# Designing a minibinder against an anti-sigma factor antagonist

The target is an anti-sigma factor antagonist from Acidobacteriota, possibly one domain of the full protein.

Target sequence: MSPRREKRNTVALEITLREQGDVTILDLNGRATIGLGNDLLNAKLRQVVDSGAKKLLINLAGMTQIDSSGISSVVRTFVTMERSNGSLKLLSPLGRVKEVLAVTRLLAAIPTFEDEAKALASFR

Starting binder: MNREERKARIKEVAKIIGEAFDEFEKEKKSGRRASRFYPFFSEEEIFDFEDLFPELKGLLEND

Predicted complex (target, then binder):
């Protein structure tokens, strides 16, 4: 059992790393909001960039909420990747997350796909 | 994509997001309830957009 009653504070966002060829895929489940969720997202994104990844796909299918802090983390990473000759793309935003990304125009600004195979092909 | 093309892409992204910021500020200043933000955001989430766009603009304007 978690010693600090972490279920709501510590596990706000679960992140799974996958690789398909030279593409790094982050599967996000939960919320990327100010506090622990965004801290975990930021740390993982930093780790991926520092590892030298050049092709990053963020899978949003399991994300239930994102606020300005989560959006800032994604855009900051996008800029960092572009400056280092890499690319960041989005996969499967759904429901409210998709609506937030549409209203903030991130869906127009960052390449976004509904199909993982098409997203992977876009990096080639 | 060369260095100049990537720099231009970053500026294009900042412009696209900046347009959303301009619309948000316009709707907030107008006081209208029926806005494209309100159906999707609470009043608290709208305040997050005020913090979001200054930070993002600063980030994207630094080359």
């Amino acid at each position: 059992m978690s010693p600090r009653r972490e279920k709501r504070n510590t596990v706000a966002l679960e992140i799974t790393l996958r690789e398909q060829g030279d593409v790094t895929i982050l599967d996000l489940n939960g919320r990327a909001t100010i506090g622990l969720g965004n801290d975990l997202l930021n740390a993982k994104l930093r780790q991926v960039v520092d590892s030298g990844a050049k092709k990053l796909l963020i899978n949003l299918a399991g994300m239930t909420q994102i606020d300005s802090s989560g959006i800032s983390s994604v855009v900051r990473t996008f800029v960092t990747m572009e400056r280092s000759n890499g690319s960041l793309k989005l996969l499967s935003p759904l429901g409210r997350v998709k609506e937030v990304l549409a209203v903030t125009r991130l869906l127009a600004a960052i390449p976004t796909f509904e199909d993982e195979a098409k997203a992977l092909a876009s990096f080639r | 994509m060369n260095r100049e093309e990537r720099k231009a892409r970053i500026k294009e992204v900042a412009k696209i997001i900046g347009e959303a910021f301009d619309e948000f500020e316009k709707e907030k200043k107008s006081g209208r309830r029926a806005s494209r933000f309100y159906p999707f955001f609470s009043e608290e989430e709208i305040f997050d957009f005020e913090d979001l766009f200054p930070e993002l603009k600063g980030l994207l304007e630094n080359d």

Every structure and every outcome described here was computed by a model; none was measured in an experiment.

## Trial 1: L59W

Leu59, on the binder's helix 2, made only marginal contact with the target's Arg83. L59W put a large aromatic side chain there. Predicted binding was essentially unchanged, so the starting design remained the working design. Trp59 rested against Arg76 and Val79 of the target, and binder Asp63 gained a salt bridge with Arg83, but binder Phe49 lost its contact with Thr104. These gains and losses may have offset one another.

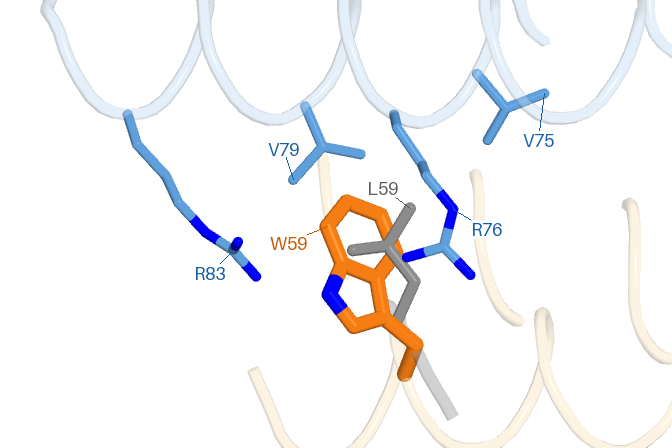
L59W, with the old side chain in gray, the new one in orange and target residues Val75, Arg76, Val79 and Arg83 in blue. Only one of the repeated predictions is pictured each time, with dashes for its possible hydrogen bonds; a bond that most other predictions lack is treated as absent in the text.

## Trial 2: D48I

Asp48, also on helix 2, lay at the edge of the interface, just within reach of the target's Ser68. D48I replaced its negative charge with a branched hydrophobic side chain. Predicted affinity decreased, and the substitution was dropped. The model did not place the variant reliably, so its contacts can't be described. One plausible reason is that isoleucine cannot hydrogen-bond through its side chain beside a polar serine.

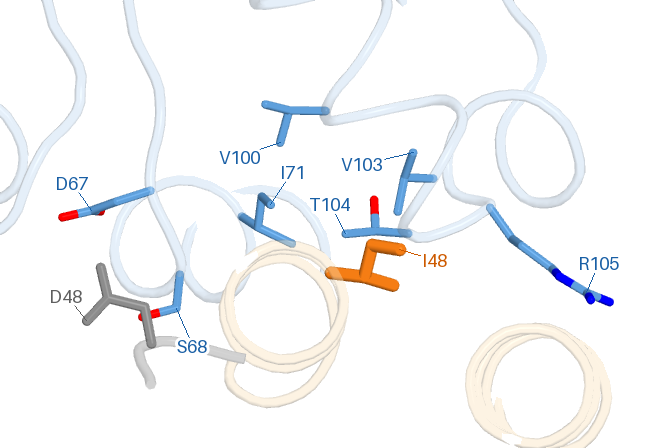
D48I laid onto the earlier design's pose, with target residues Asp67, Ser68, Ile71, Val100, Val103, Thr104 and Arg105.

## Trial 3: E19Y

On helix 1, Glu19 formed a salt bridge with the target's Arg105. E19Y exchanged that acid for a bulky, neutral aromatic. Predicted binding was reduced, and the working design stayed as it was. Again the model gave no dependable placement. The likely cost was the charge pairing, since tyrosine carries no negative charge to offer an arginine.

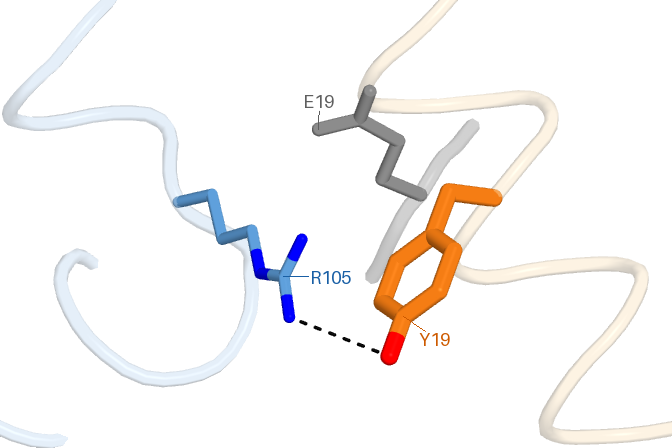
E19Y, with target residue Arg105.

## Trial 4: I16A + F37V + E45Q

Three substitutions were made together. Ile16, on helix 1, touched Arg105, Ala108 and Ala109 of the target; Phe37, in the loop between the helices, touched Val103; Glu45, on helix 2, had no lasting contact. Predicted affinity held level, and the trio was not carried forward. Ala16 kept only Arg105, Val37 lost its contact and Gln45 came just within reach of Gln65. Binder Phe40 also left Val103, but Tyr38 moved onto it, and the backbone of Leu59 hydrogen-bonded to Arg83. Such compensation may explain the level result, though the separate effects remain unknown.

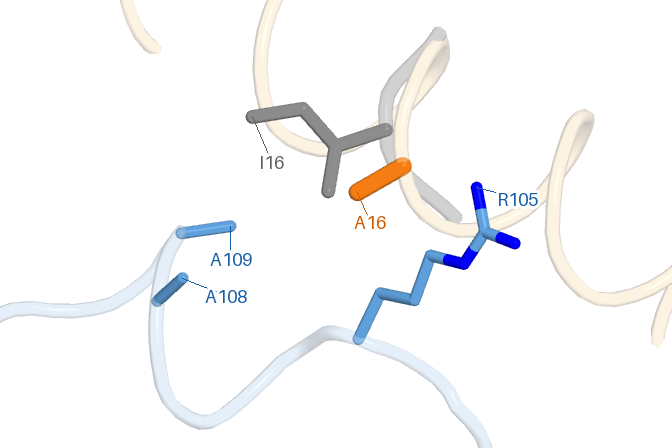
I16A, with target residues Arg105, Ala108 and Ala109.

## Trial 5: A20F + L59I

Ala20, on helix 1, sat against Thr104 and Arg105 of the target, while Leu59 still made only slight contact with Arg83. This pair introduced a large aromatic at 20 and a branched aliphatic at 59. The modelled interface improved, and both substitutions entered the working design. Phe20 kept the old contacts and added Val103; Ile59 reached Arg76 and Val79. The extra hydrophobic surface probably helped, but the pair was never separated, so neither change can claim the gain.

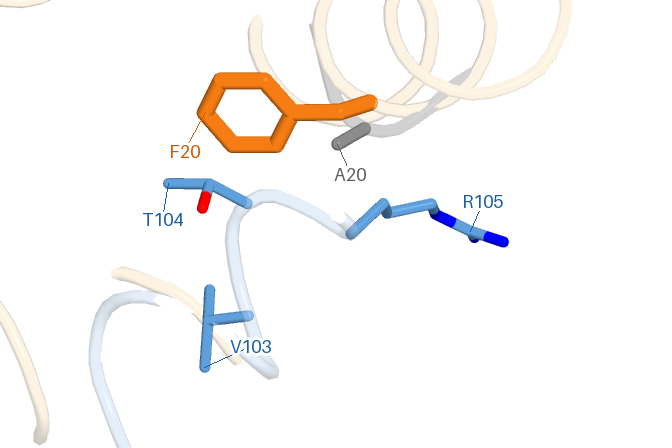
A20F, with target residues Val103, Thr104 and Arg105.

## Trial 6: L52M

In the new working design, Leu52 on helix 2 touched Ser68, Ile71 and Ser72 of the target. L52M swapped it for a more flexible hydrophobic side chain. Predicted binding was much the same, and Leu52 was kept. Met52 contacted only Ser68, while the neighboring Leu56 picked up Ser72. Since both side chains are hydrophobic and similar in size, a near-neutral result is unsurprising.

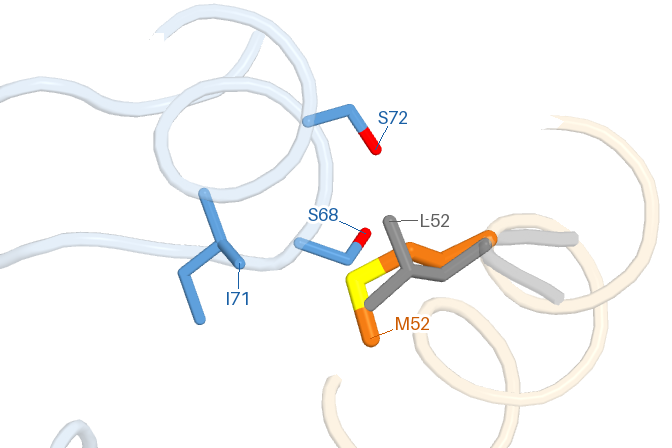
L52M, with target residues Ser68, Ile71 and Ser72.

## Trial 7: I10Q + F49S + N62H

Ile10, on helix 1, lay against Val79 and Glu82 of the target. On helix 2, Phe49 covered Ser68 and Thr104, and the backbone of Asn62 hydrogen-bonded to Arg83. The three substitutions made two hydrophobic positions polar and placed a histidine at 62. Predicted affinity decreased sharply, and none was kept. No trustworthy placement emerged for the new side chains. The loss of two hydrophobic contacts is a reasonable suspect, but the trial cannot divide the blame.

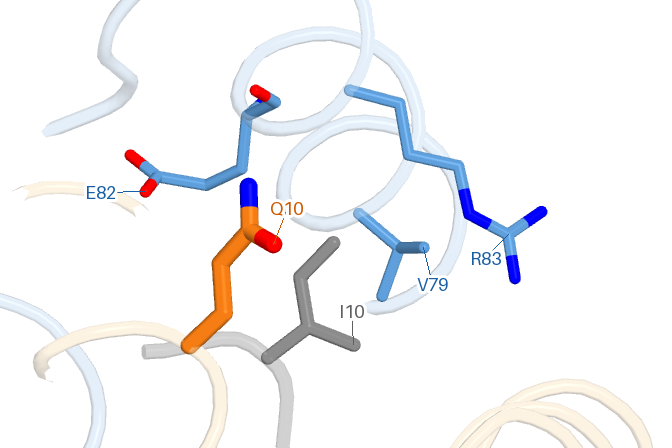
I10Q, with target residues Val79, Glu82 and Arg83.

## Trial 8: E12K + E43D + P54Q

Glu12 on helix 1, and Glu43 and Pro54 on helix 2, all lacked steady contact with the target. The substitutions reversed the charge at 12, shortened the acid at 43 and replaced proline with a polar residue at 54. Predicted binding was greatly improved, and all three were carried forward.

Lys12 hydrogen-bonded through its side chain to the backbone of Ala108 and touched Ala109. Asp43 and Gln54 still made no steady contact. Elsewhere, binder Glu45 began hydrogen-bonding to Ser68, through both that residue's side chain and its backbone. Some contacts were lost: Ile17 with Leu106, Phe20 with Arg105, and the Phe40 backbone hydrogen bond to Arg96. The new polar contacts may account for part of the gain, but the three changes were not tested apart.

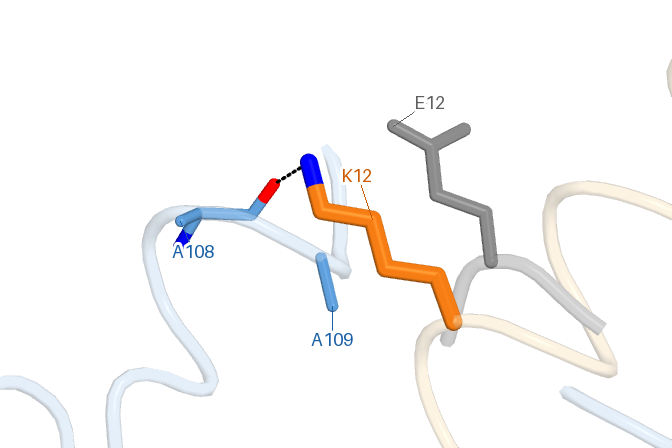
E12K, with target residues Ala108 and Ala109.

## Trial 9: E19M + E55A

By this stage Glu19 no longer had a steady partner on the target, while Glu55, on helix 2, formed a salt bridge with Arg76. Both acids were replaced with uncharged side chains. Predicted affinity was about the same, and the working design was retained. Met19 found no lasting contact, and Ala55 only grazed Arg76. The Glu55 salt bridge therefore seems to have contributed little, unless a benefit from E19M hid its loss.

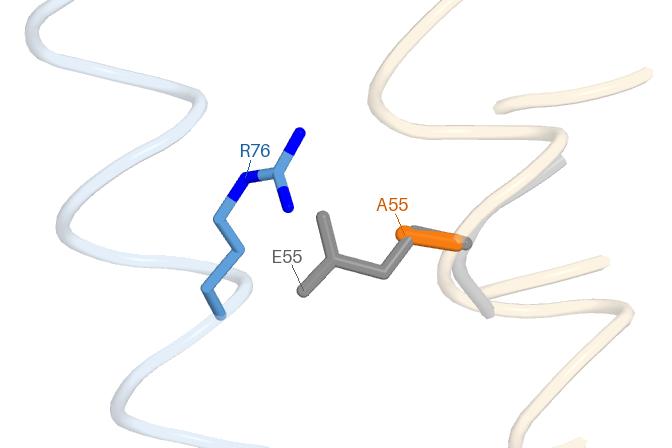
E55A, with target residue Arg76.

## Trial 10: E45Q + L56V

Glu45 hydrogen-bonded to Ser68 despite lying near Asp67, another negative charge. Leu56, farther along helix 2, rested on Val79. The pair neutralized the first side chain and trimmed the second. The modelled interface deteriorated, and both were set aside. Gln45 stayed against Ser68, but with a hydrogen bond from its backbone instead of its side chain; Val56 still touched Val79, and Phe20 lost Thr104. Either change could be responsible.

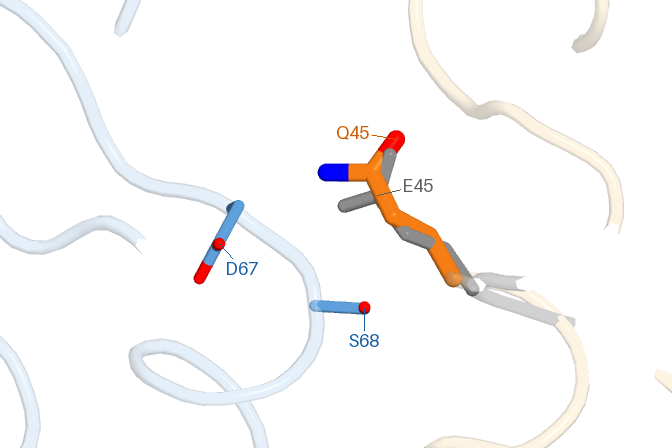
E45Q, with target residues Asp67 and Ser68.

## Trial 11: F41T + E55K

Phe41, in the loop, nestled against Ile71, Val100 and Thr104 of the target, and Glu55 paired with Arg76. The substitutions replaced the aromatic with a small polar residue and the acid with a base. Predicted binding was reduced, and neither was kept. The binder shifted on the target: Thr41 lost contact, Lys55 moved to Ser69 and Ser72, and binder Phe47 came onto Asp67, Ser68 and Ile71. Ile10 lost Val79, and Pro39 lost its backbone hydrogen bond to Arg96. Losing the aromatic's hydrophobic surface probably mattered, though E55K was changed alongside it.

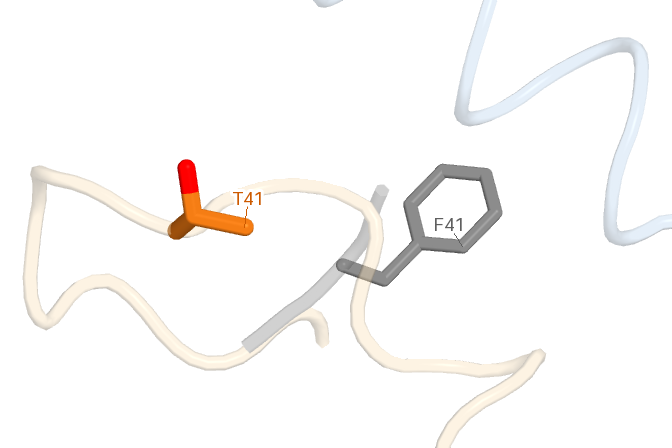
F41T, with the old binder laid onto the new pose; no target residue is close enough to be drawn.

## Trial 12: R6H + I59Q

Near the start of helix 1, Arg6 formed a salt bridge with Glu82, hydrogen-bonded to the backbone of Asn85 and Gly86, and touched Asn85. Ile59 lay against Arg83. The pair put histidine at 6 and a polar amide at 59. Predicted affinity decreased, so both were dropped. His6 kept a hydrogen bond to Glu82 and contact with Asn85, but not the bonds to the target's backbone. Gln59 made only fleeting contact with Val79 and Arg83. Arginine's lasting positive charge suits Glu82 better than histidine, which may explain part of the loss.

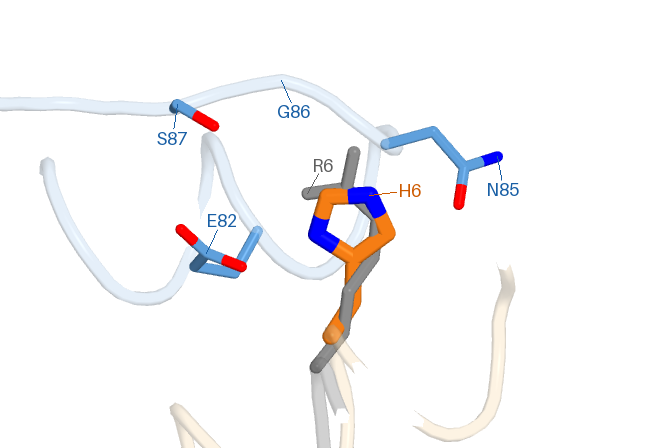
R6H, with target residues Glu82, Asn85, Gly86 and Ser87.

## Trial 13: D48L + L56Y + I59Y

Asp48 now hydrogen-bonded to Ser68, Leu56 covered Val79 and Ile59 lay on Arg83. These substitutions removed the acid and installed two tyrosines. Predicted binding was severely reduced, and the working design stood. Leu48 touched Ser68 and Ser69, Tyr56 reached Arg76 and Val79, and Tyr59 hydrogen-bonded to Arg83. Yet Glu45 lost its hydrogen bonds to Ser68, and Glu55 its contact with Arg76. Loss of polar pairing around Ser68 is a likely factor, not a proven one.

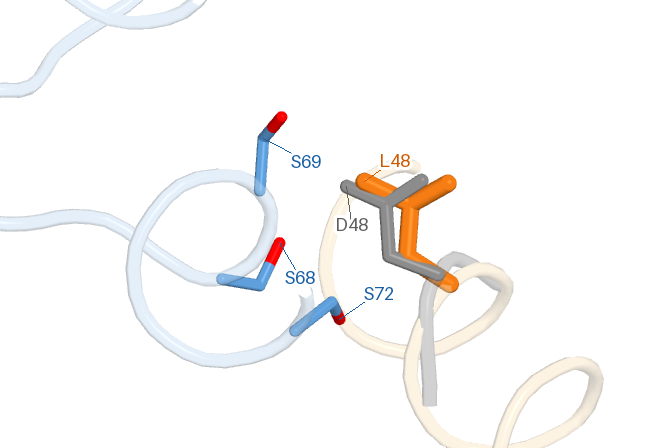
D48L, with target residues Ser68, Ser69 and Ser72.

## Trial 14: F41M + E45D

Phe41 still occupied the patch of Ile71, Val100 and Thr104, and Glu45 still hydrogen-bonded to Ser68. The substitutions gave a flexible, non-aromatic side chain at 41 and a shorter acid at 45. The modelled interface deteriorated badly, and neither was adopted. Met41 had no steady contact; Asp45 kept its bond to the Ser68 side chain but lost the one to its backbone. Pro39's backbone bond to Arg96 and Phe40's contact with Glu99 also disappeared. Methionine's hydrophobicity evidently did not preserve the Phe41 contacts, but the drop belongs to the pair.

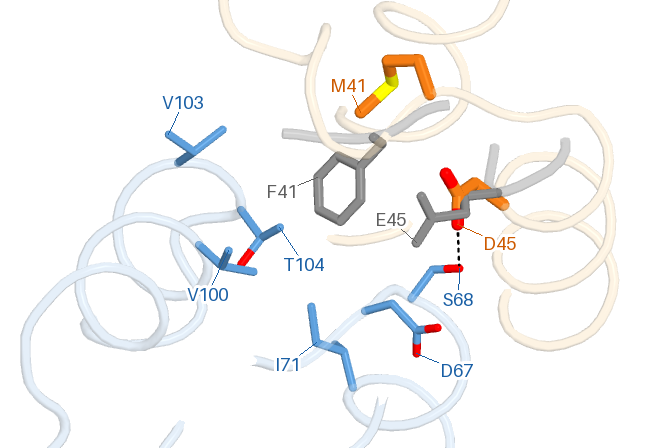
F41M and E45D, with target residues Asp67, Ser68, Ile71, Val100, Val103 and Thr104.

## Trial 15: L56V

Here the Leu56 substitution was made alone, at the side chain resting on Val79. Predicted affinity decreased, and Leu56 stayed. Val56 still touched Val79, and Arg9 even gained contact with Glu82, so the contacts do not explain the drop. Valine's smaller hydrophobic surface is one possibility. The result also shows that L56V could have caused the loss seen with E45Q, leaving that glutamine's own effect open.

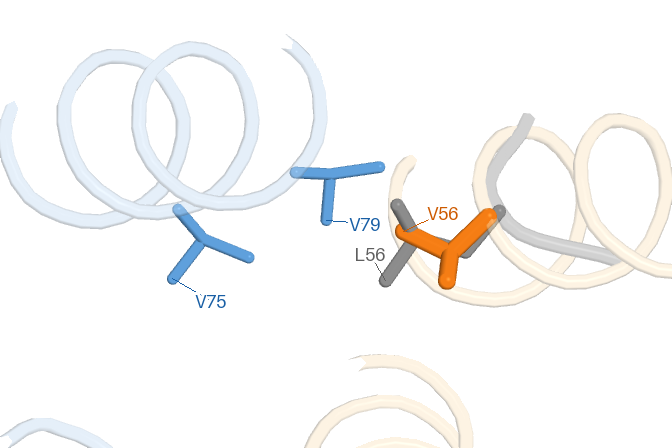
L56V, with target residues Val75 and Val79.

## Trial 16: R36K + D48T + E55K

Arg36, in the loop, touched Val103 although the like-charged Arg105 was close by. Asp48 hydrogen-bonded to Ser68, and Glu55 paired with Arg76. The trio kept the charge at 36, removed it at 48 and reversed it at 55. Predicted binding was roughly unchanged, and the working design was kept. Lys36 behaved like arginine, Thr48 touched Ser68 without the hydrogen bond, Lys55 barely met Arg76, and Arg9 gained contact with Glu82. Threonine, still polar, may be easier to accommodate at 48 than isoleucine.

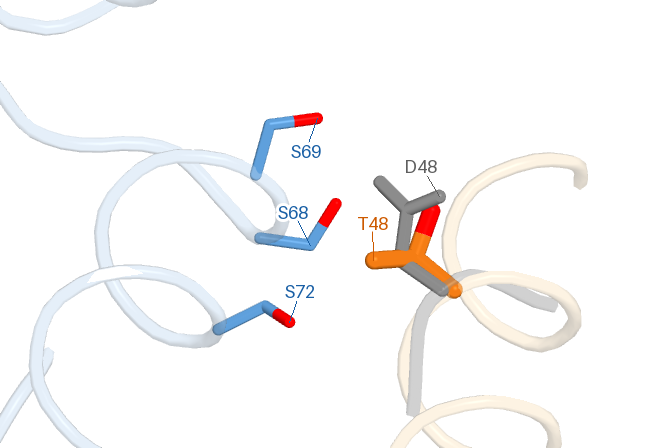
D48T, with target residues Ser68, Ser69 and Ser72.

## Trial 17: Y38R

Tyr38, in the loop, had no steady contact with the target. Y38R exchanged its aromatic ring for a positive charge. Predicted affinity increased, and the substitution joined the working design. Arg38 made no steady contact either, and Lys12 lost its touch on Ala109, so the contacts offer no explanation for the gain.

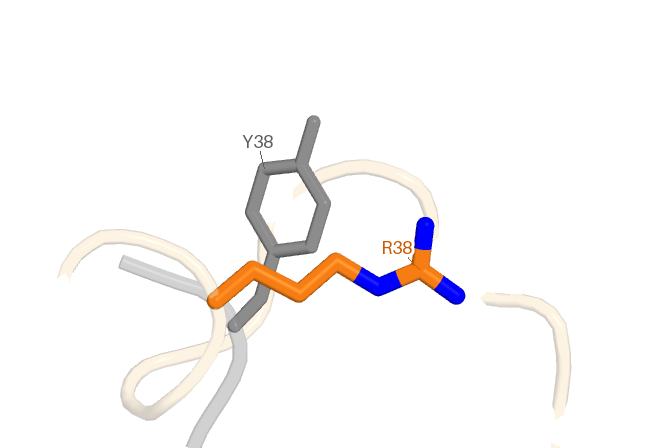
Y38R; no target residue is close enough to be drawn.

## The final design

The best design overall was the one reached with Y38R. It combined A20F, L59I, E12K, E43D, P54Q and Y38R, and its predicted binding was far better than that of the starting design.

Final binder: MNREERKARIKKVAKIIGEFFDEFEKEKKSGRRASRFRPFFSDEEIFDFEDLFQELKGILEND

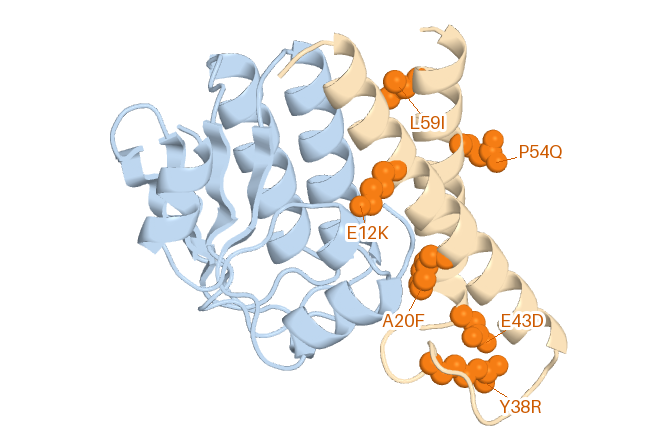
The whole final complex, with the target in pale blue, the binder in pale orange and the side chains that differ from the start as orange spheres.

## What this target wants from a binder

The predictions favor a hydrophobic core flanked by well-placed charges. In the core, Phe41 meets Ile71, Val100 and Thr104; both trials that replaced it lost ground, each with a second change. Leu56, beside Val79, is the clearest case, because trimming it to valine hurt on its own. Ile10 and Phe49 should probably stay hydrophobic, though they were tested only together. Position 52 accepts leucine or methionine. Position 20 appears to welcome a large aromatic, and 59 an aliphatic, with tryptophan also tolerated in the starting design.

Around that core, a positive charge at 6 suits Glu82, and lysine at 12 can reach the backbone of Ala108. Near Ser68, an acid at 45 and a polar residue at 48 look favorable; isoleucine at 48 was harmful alone. Arg105 favors a nearby acid, a role that passed from Glu19 to Glu23 in the final model. The salt bridge from Glu55 to Arg76 looks dispensable, since two combinations without it held level.

The main things to avoid are polar replacements in the hydrophobic core, greasy side chains beside Ser68, and the assumption that more contacts mean stronger predicted binding. Y38R helped without a visible partner, and L56V hurt while keeping its own.